# Side-chain edits to a helical minibinder against a GatB/YqeY domain protein

The binder covered a largely helical surface of a bacterial GatB/YqeY domain-containing protein, where nonpolar side chains lay among acidic and basic ones.

Target sequence: MTREMDTMTIRERIQEAIKEATKARDHARLETLRMAKGALLLKEKEKAKGLGISDAESVEVLRSEVRKRRQSLEIYEEHDRPNEVEGLKGEIAVLEEFLPKQLSEADLEDRVRAYLAEHPEMNHPGKLTGAMKKELGDAADGKMLNEVCKKVLA

Starting binder, 65 residues: NDARRILNLFKRIILKLIKKLRKMRRRKGGKGSKRERRRMEEIVIGLLRIYLYLQRQYKEEVYLQ

Predicted starting complex, target first:
Amino acid sequence: MTREMDTMTIRERIQEAIKEATKARDHARLETLRMAKGALLLKEKEKAKGLGISDAESVEVLRSEVRKRRQSLEIYEEHDRPNEVEGLKGEIAVLEEFLPKQLSEADLEDRVRAYLAEHPEMNHPGKLTGAMKKELGDAADGKMLNEVCKKVLA
Amino acid sequence: NDARRILNLFKRIILKLIKKLRKMRRRKGGKGSKRERRRMEEIVIGLLRIYLYLQRQYKEEVYLQ
């Protein structure tokens, strides 16, 4: 693994994945990757001319695509459509490869308690939530983080 | 643009039909009611498949442009 892969934007990572899926002749994966790239390009076209897409915006776009597919997944599960469910799960998995992993509630609690051990003065839920959000960034769901911080300080 | 507007309209129609289908499930009736519910299910499932296909094709076309 090169340092170049560690600094790539989400858009660049998707483009590299498209090249690899083409070589592998992985048609289903390639279709999902092309759709993801198209969604990012649509977002870029909505911006002022000459502006590129940021990673933050790419995350928003891809999360919206995942959310749409999870809504459809629920409908297919409700109506016992296993082939459609399997297809959507595959698409979601591909999209999620490019999204920051979100920490579980248990992981967040561990991180918050570790932070408090180093910073015992952070004994206010608002200050603690803000500090943890700054440290964890996109890996932490804001609502869940706030609830965990309140729980830990209770 | 027109393609995005058509896709959004199509999604709204599907969601309204899903809402109606869930309402029909809560009501109990005879064999006619069950037959109508099943027909609605097939329509909704078919429309959802078409919507997802068109959404994918639209974004793939943007990628290829």

All structures and binding outcomes were computed, and none was tested experimentally. Each candidate was compared with the parent sequence, the best design up to that point. Edited residues always belong to the binder.

Initially, the binder's first helix met target Glu46, Ile75, Glu78 and His79. Its second helix ran from target Tyr76 and Ser72 past Met35 and Leu42 to Arg34 and Lys37.

## Leu21Phe/Arg56Lys

Edited by Leu21Phe/Arg56Lys, the binder was predicted to bind about as strongly. Phe21, in the first helix, lost leucine's packing against target His79. Lys56, in the second, gave up contact with target Met35 but kept the salt bridge to Glu91, suggesting that either basic residue could serve. The parent sequence was retained.

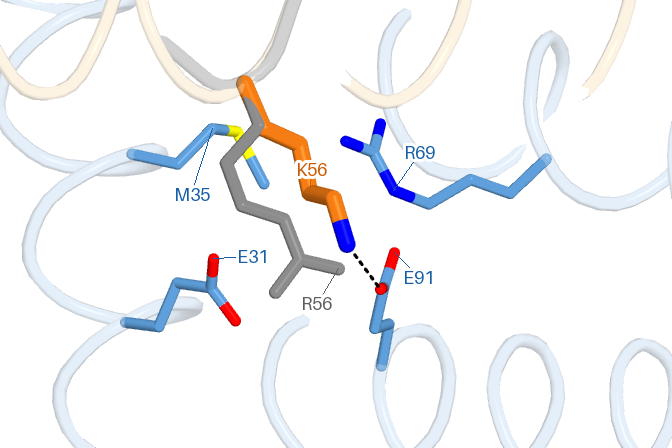
Arg56Lys near target Met35 and Glu91, with the old side chain gray, the new one orange and target residues blue. Dashes in these pictures mark polar contacts in a single prediction; the text counts only contacts that most of the models share.

## Tyr63Asp

The predicted outcome of Tyr63Asp was a loss of binding, and the edit was dropped. Tyr63, at the end of the second helix, had rested on target Ile18, Arg34 and Lys37. The candidate could not be placed reliably. Despite the basic neighbors, aspartate may have suited their hydrocarbon stems poorly or weakened the helix.

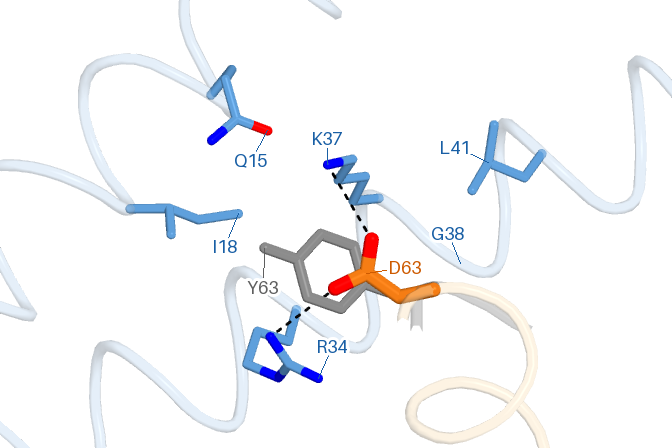
Tyr63Asp near target Ile18, Arg34 and Lys37.

## Arg4Glu/Lys59Leu

With Arg4Glu/Lys59Leu, predicted affinity increased. Glu4 gave up a salt bridge to target Glu46 and only grazed Leu42. Lys59 had paired with target Glu65 but also lay near the like-charged Lys68. Leu59 kept the packing on target Met35 and Ala39 and added Leu42.

Elsewhere, binder Arg22 gained a salt bridge to target Glu74, and binder Gln55 hydrogen-bonded to target Glu65 and Arg69. A better match to the nonpolar patch plausibly helped, although neither edit was tested alone. This candidate became the parent sequence.

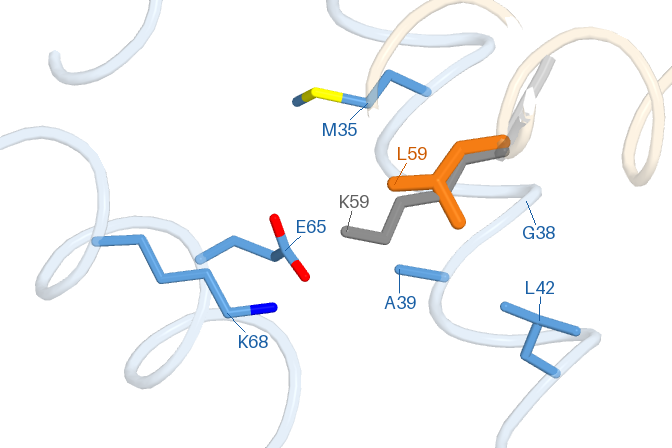
Lys59Leu near target Met35, Ala39, Leu42, Glu65 and Lys68.

## Arg22Lys/Glu41Tyr

Edited by Arg22Lys/Glu41Tyr, the binder was expected to bind far less strongly, and the pair was discarded. Arg22 had bridged to target Glu74, while Glu41 had packed against and hydrogen-bonded to target His79. No dependable complex emerged. Lysine's shorter reach or tyrosine's bulk could have been responsible.

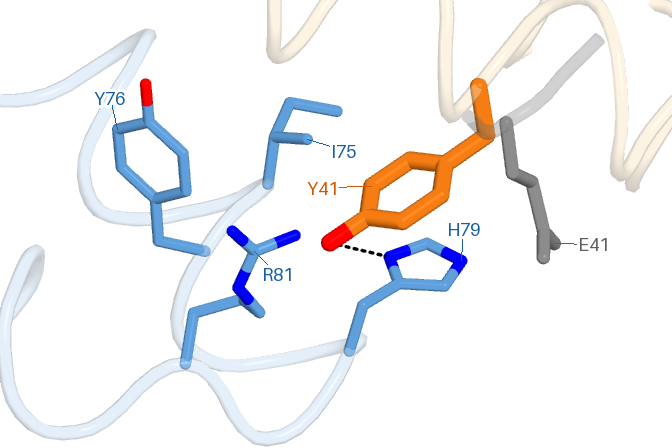
Glu41Tyr near target Tyr76, His79 and Arg81.

## Arg22His/Glu60Tyr

The computed outcome of Arg22His/Glu60Tyr was a large loss of binding, so the parent sequence stayed. The binder's position became uncertain. Histidine, short and mostly neutral, was probably a poor partner for target Glu74. Glu60 had packed on target Arg34 near the like-charged Glu31, and any benefit from removing that repulsion went unseen.

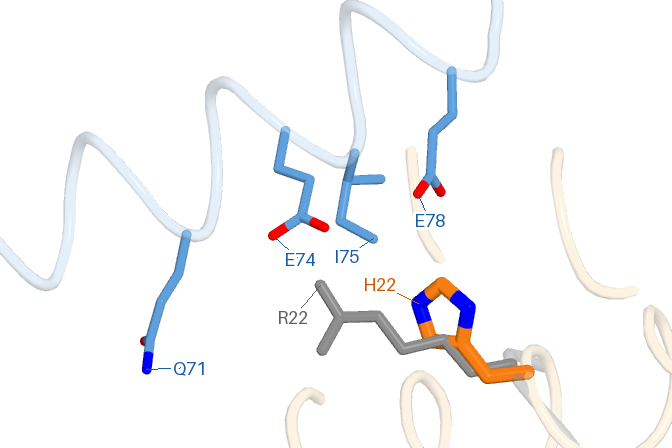
Arg22His, laid onto the parent's pose, near target Glu74 and Glu78.

## Arg56Glu/Tyr58Phe

With Arg56Glu/Tyr58Phe, predicted affinity fell sharply, and neither edit was kept. Arg56 had paired with target Glu91, albeit near Arg69, and Tyr58 had lain against target Leu42. The new contacts were unresolved. Placing an acid opposite Glu91 seemed the likelier cause, since phenylalanine preserved the ring at 58.

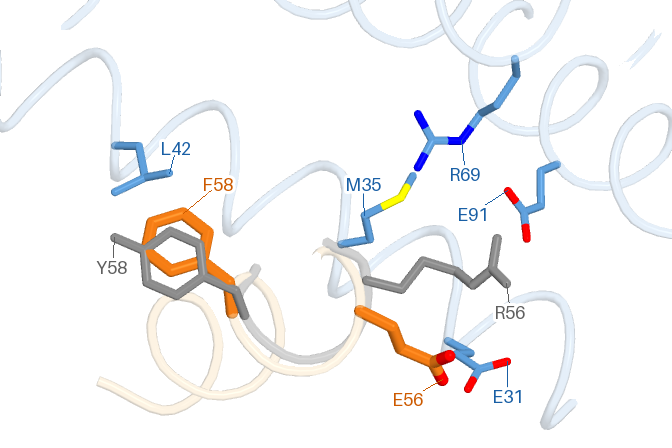
Arg56Glu/Tyr58Phe, laid onto the parent's pose, near target Leu42, Arg69 and Glu91.

## Gln55His

Edited by Gln55His, the binder was modelled to bind about as strongly. Glutamine's hydrogen bonds to target Glu65 and Arg69 gave way to glancing contact, while binder Leu21, Arg22 and Leu52 picked up target His79, Glu78 and Tyr76, respectively. The bonds therefore appeared replaceable. The parent sequence was unchanged.

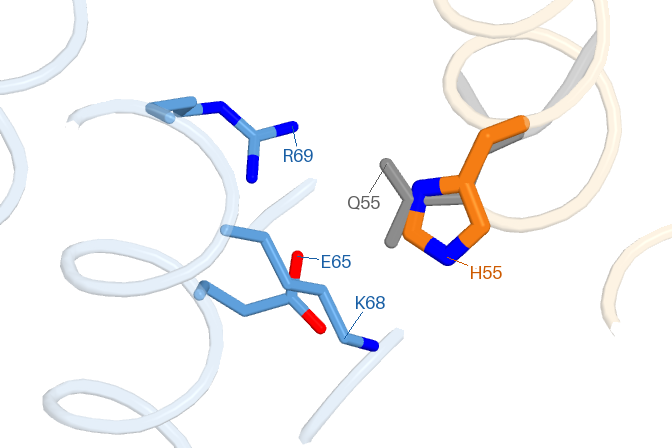
Gln55His near target Glu65, Lys68 and Arg69.

## Leu48Tyr

The predicted outcome of Leu48Tyr was a large loss of binding, and leucine was kept. Leu48, midway along the second helix, had nestled among target Ser72, Ile75 and Tyr76. The candidate had no credible placement, suggesting that the site could not accommodate a long, rigid ring.

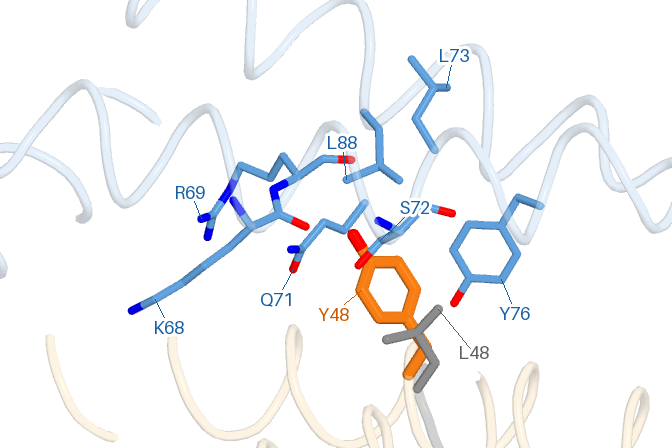
Leu48Tyr, laid onto the parent's pose, near target Ser72 and Tyr76.

## Arg22Phe/Tyr51Gln

With Arg22Phe/Tyr51Gln, expected affinity dropped steeply, and the candidate was set aside. Its binding mode was undetermined. Phenylalanine could not reproduce the salt bridge to target Glu74, whereas Tyr51 had only brushed target Lys68. Every replacement of Arg22 had accompanied a large loss, which implicated the arginine without isolating it.

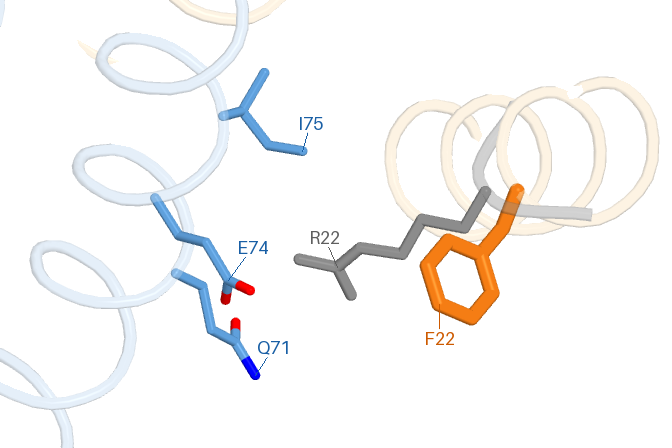
Arg22Phe, laid onto the parent's pose, near target Gln71, Glu74 and Ile75.

## Lys11Gln/Arg56Asn

Edited by Lys11Gln/Arg56Asn, the binder was predicted to bind less strongly, and the pair was dropped. Lys11, in the first helix, had scarcely reached target Lys68. The complex was uncertain, but neutral asparagine could not form a salt bridge with target Glu91. Together with the lysine and glutamate variants, this suggested a preference for positive charge at 56.

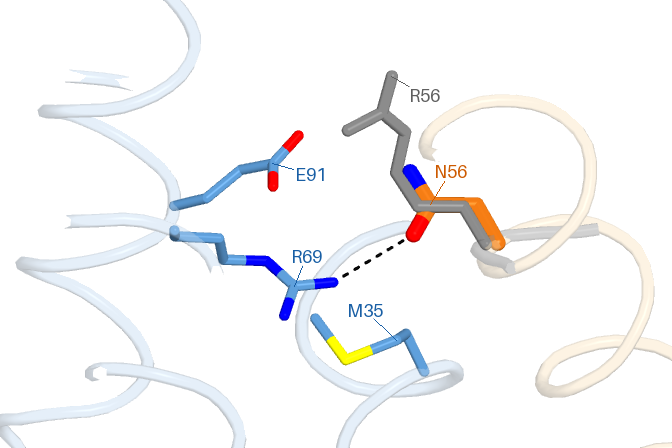
Arg56Asn near target Met35, Arg69 and Glu91.

## Leu48Lys/Tyr58Ile

The modelled outcome of Leu48Lys/Tyr58Ile was a large loss of binding, leaving the parent sequence in place. No reliable arrangement was found. Lysine would have brought a charge into leucine's site beside target Ile75 and Tyr76, probably at a cost. Removing the ring that covered target Leu42 may also have contributed.

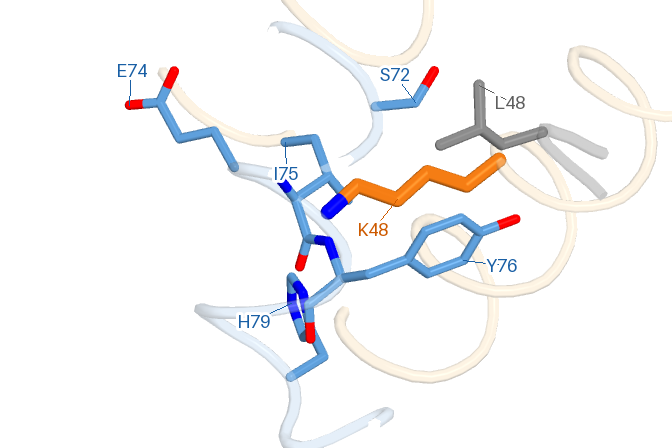
Leu48Lys, laid onto the parent's pose, near target Ser72, Ile75 and Tyr76.

## Leu52Val

With Leu52Val, predicted affinity rose greatly. Leu52, one turn beyond Leu48, had packed on target Leu88, whereas the shorter valine only skimmed target Ser72 and Tyr76. Binder Lys11 gained a hydrogen bond to target Gln71, binder Leu21 regained target His79, and binder Arg22 switched from target Glu74 to Glu78. Binder Gln55 lost its hydrogen bonds.

Valine's own contacts did not explain the gain, but its smaller size may have let the helices settle more favorably. This candidate became the parent sequence.

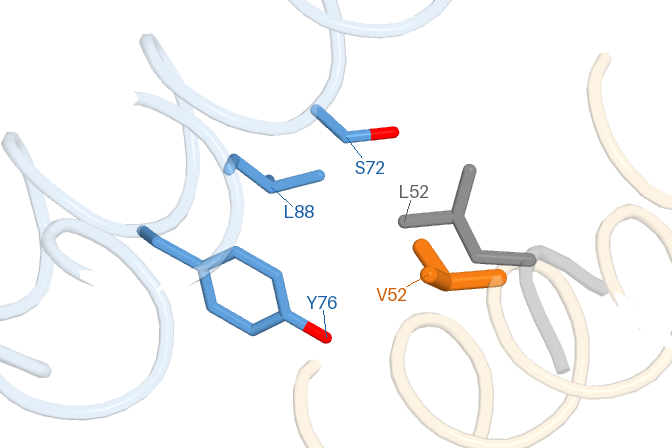
Leu52Val near target Ser72, Tyr76 and Leu88.

## Val62Met/Tyr63Ala

Edited by Val62Met/Tyr63Ala, the binder was expected to bind about as strongly. Met62 kept valine's contacts with target Gly38 and Leu42 and extended to Lys45. Ala63 still met target Arg34 and Lys37, so the ring appeared dispensable. Binder Glu42 gained a salt bridge to target Arg81, while binder Glu60 lost one to target Arg34. Neither edit was adopted.

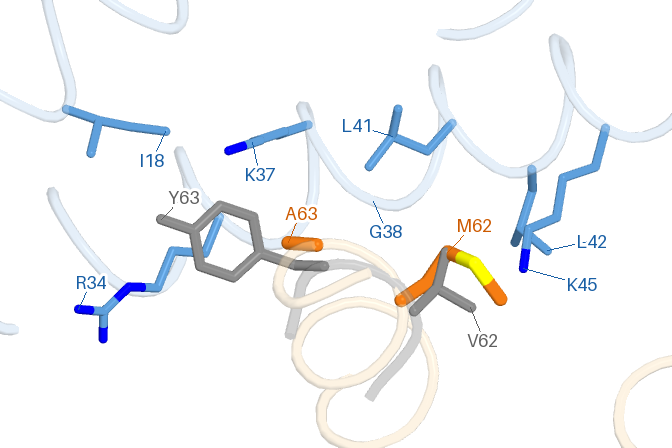
Val62Met/Tyr63Ala near target Arg34, Lys37, Gly38, Leu42 and Lys45.

## Ile18Met/Ile45Leu

The predicted outcome of Ile18Met/Ile45Leu was a gain in binding. Met18, in the first helix, kept contact with target Ile75 and also reached His79. Leu45, in the second, stayed on target Tyr76 and His79 but left Arg81.

Binder Arg25 gained a hydrogen bond to target His79, while binder Glu41 lost its own and binder Leu21 lost its packing there. Side chains without β-branching may have fitted this patch or their helices better, though the two effects were not separated. This candidate became the parent sequence.

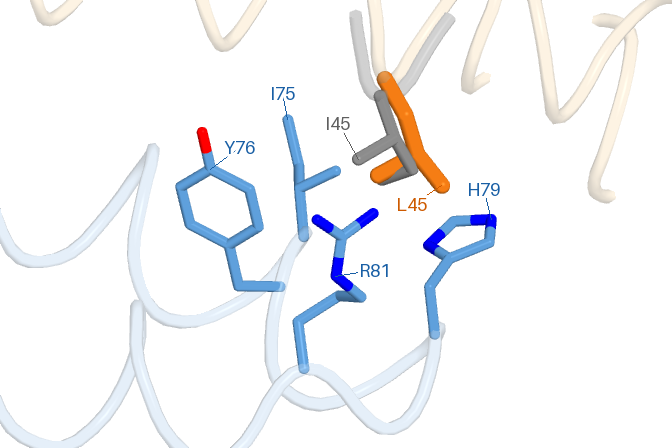
Ile45Leu near target Tyr76, His79 and Arg81.

## Glu42Arg/Gln55His

With Glu42Arg/Gln55His, computed affinity stayed about level. Neither residue at binder position 42 held a persistent contact. His55 hydrogen-bonded to target Glu65 and packed on Lys68, both of which glutamine had only grazed. The added contacts brought no evident benefit, and the parent sequence was retained.

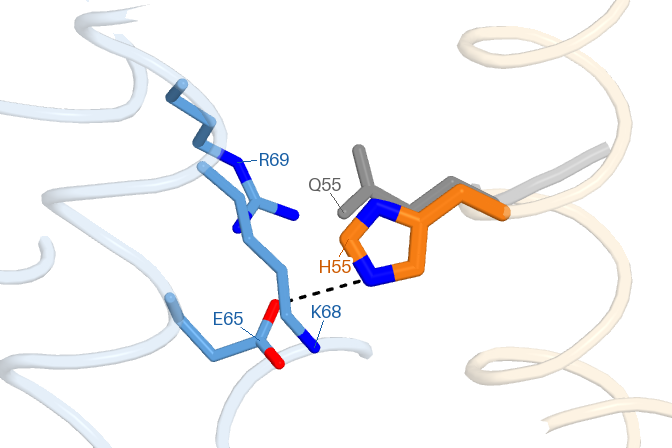
Gln55His near target Glu65, Lys68 and Arg69.

## Leu48Met

Edited by Leu48Met, the binder was predicted to bind far less strongly, and the edit was discarded. Even this conservative exchange left no trustworthy placement. Hydrophobicity alone was apparently insufficient: the site formed by target Ser72, Ile75 and Tyr76 seemed to need leucine's compact, branched shape.

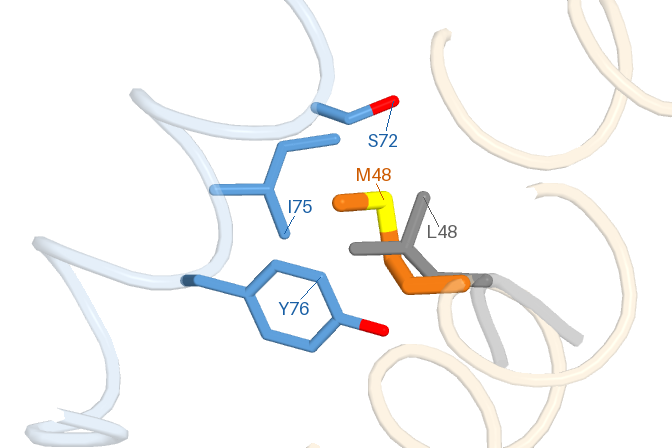
Leu48Met, laid onto the parent's pose, near target Ser72, Ile75 and Tyr76.

## Ile13Thr/Leu59Gln

The expected outcome of Ile13Thr/Leu59Gln was a loss of binding, so neither edit was kept. Position 13 had no lasting target contact before or after. Gln59 stayed on target Met35 and hydrogen-bonded to Glu65 and Arg69, but lost Ala39. As with lysine, polar contacts seemed a poor exchange for leucine's packing, although Thr13 might have weakened the binder's first helix.

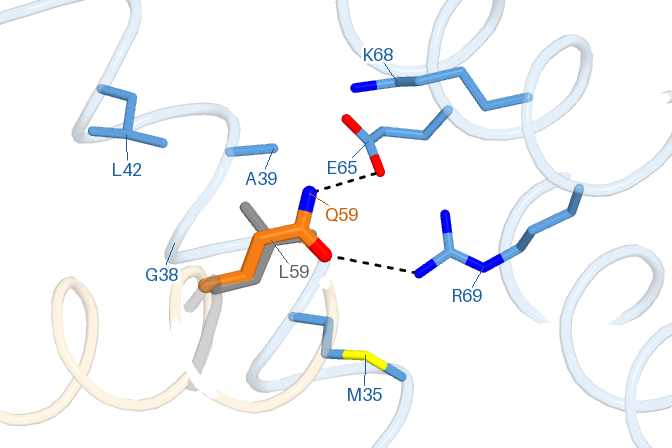
Leu59Gln near target Met35, Ala39, Glu65 and Arg69.

## Arg25Glu/Val62Met

With Arg25Glu/Val62Met, predicted affinity decreased sharply, and the pair was dropped. Arg25 had formed a salt bridge with target Glu78 and both packed on and hydrogen-bonded to His79. Val62 had covered target Gly38 and Leu42. The new complex was ill defined. Because Met62 had been tolerated in another combination, repulsion between Glu25 and target Glu78 was the likelier cause.

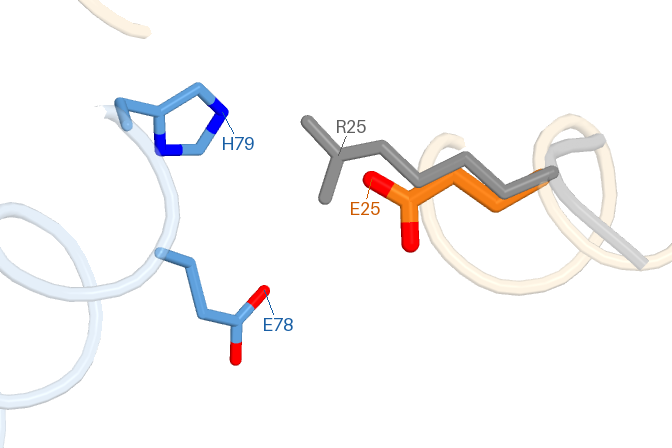
Arg25Glu, laid onto the parent's pose, near target Glu78 and His79.

## Phe10Leu/Tyr63Ala

Edited by Phe10Leu/Tyr63Ala, the binder was modelled to bind about as strongly. Position 10 remained without a stable target contact, and Ala63 again preserved the packing on target Arg34 and Lys37. The parent sequence was retained.

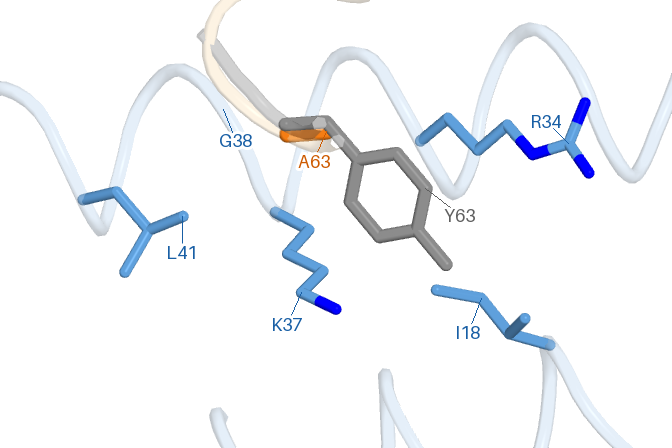
Tyr63Ala near target Arg34 and Lys37.

## What the predictions favored for this target

The best design carried Arg4Glu/Ile18Met/Ile45Leu/Leu52Val/Lys59Leu. It had a confidently modelled interface and was predicted to bind far better than the starting binder.

Final sequence: NDAERILNLFKRIILKLMKKLRKMRRRKGGKGSKRERRRMEEIVLGLLRIYVYLQRQYLEEVYLQ

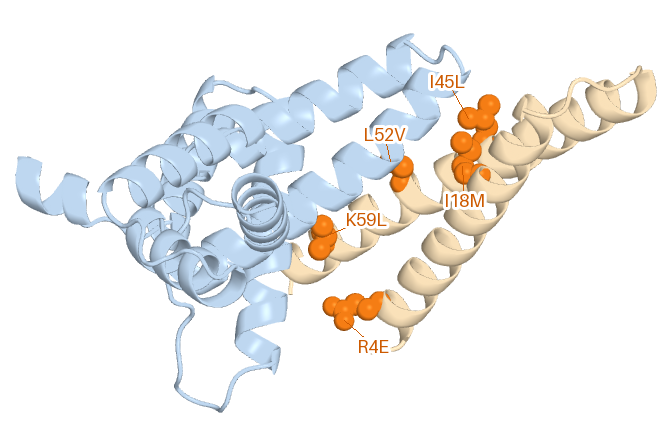
The final complex, with the target pale blue, the binder pale orange and side chains that differ from the start as orange spheres.

The predictions favored closely fitted nonpolar side chains on the target surface from Ser72 to His79: leucine at binder position 48, the smaller valine at 52, and Met18 together with Leu45. A second patch, around target Met35, Ala39 and Leu42, was served by binder Leu59, Tyr58 and Val62.

Around these patches, paired edits pointed to arginine at binder positions 22 and 25, facing target Glu74 and Glu78, and a basic residue at 56, facing target Glu91. Position 55 accepted glutamine or histidine, and 63 tyrosine or alanine.

The predictions argued most clearly against replacing Leu48 or placing aspartate at 63. Less directly, they disfavored removing those positive charges, especially in exchange for acids, and putting a polar side chain at 59.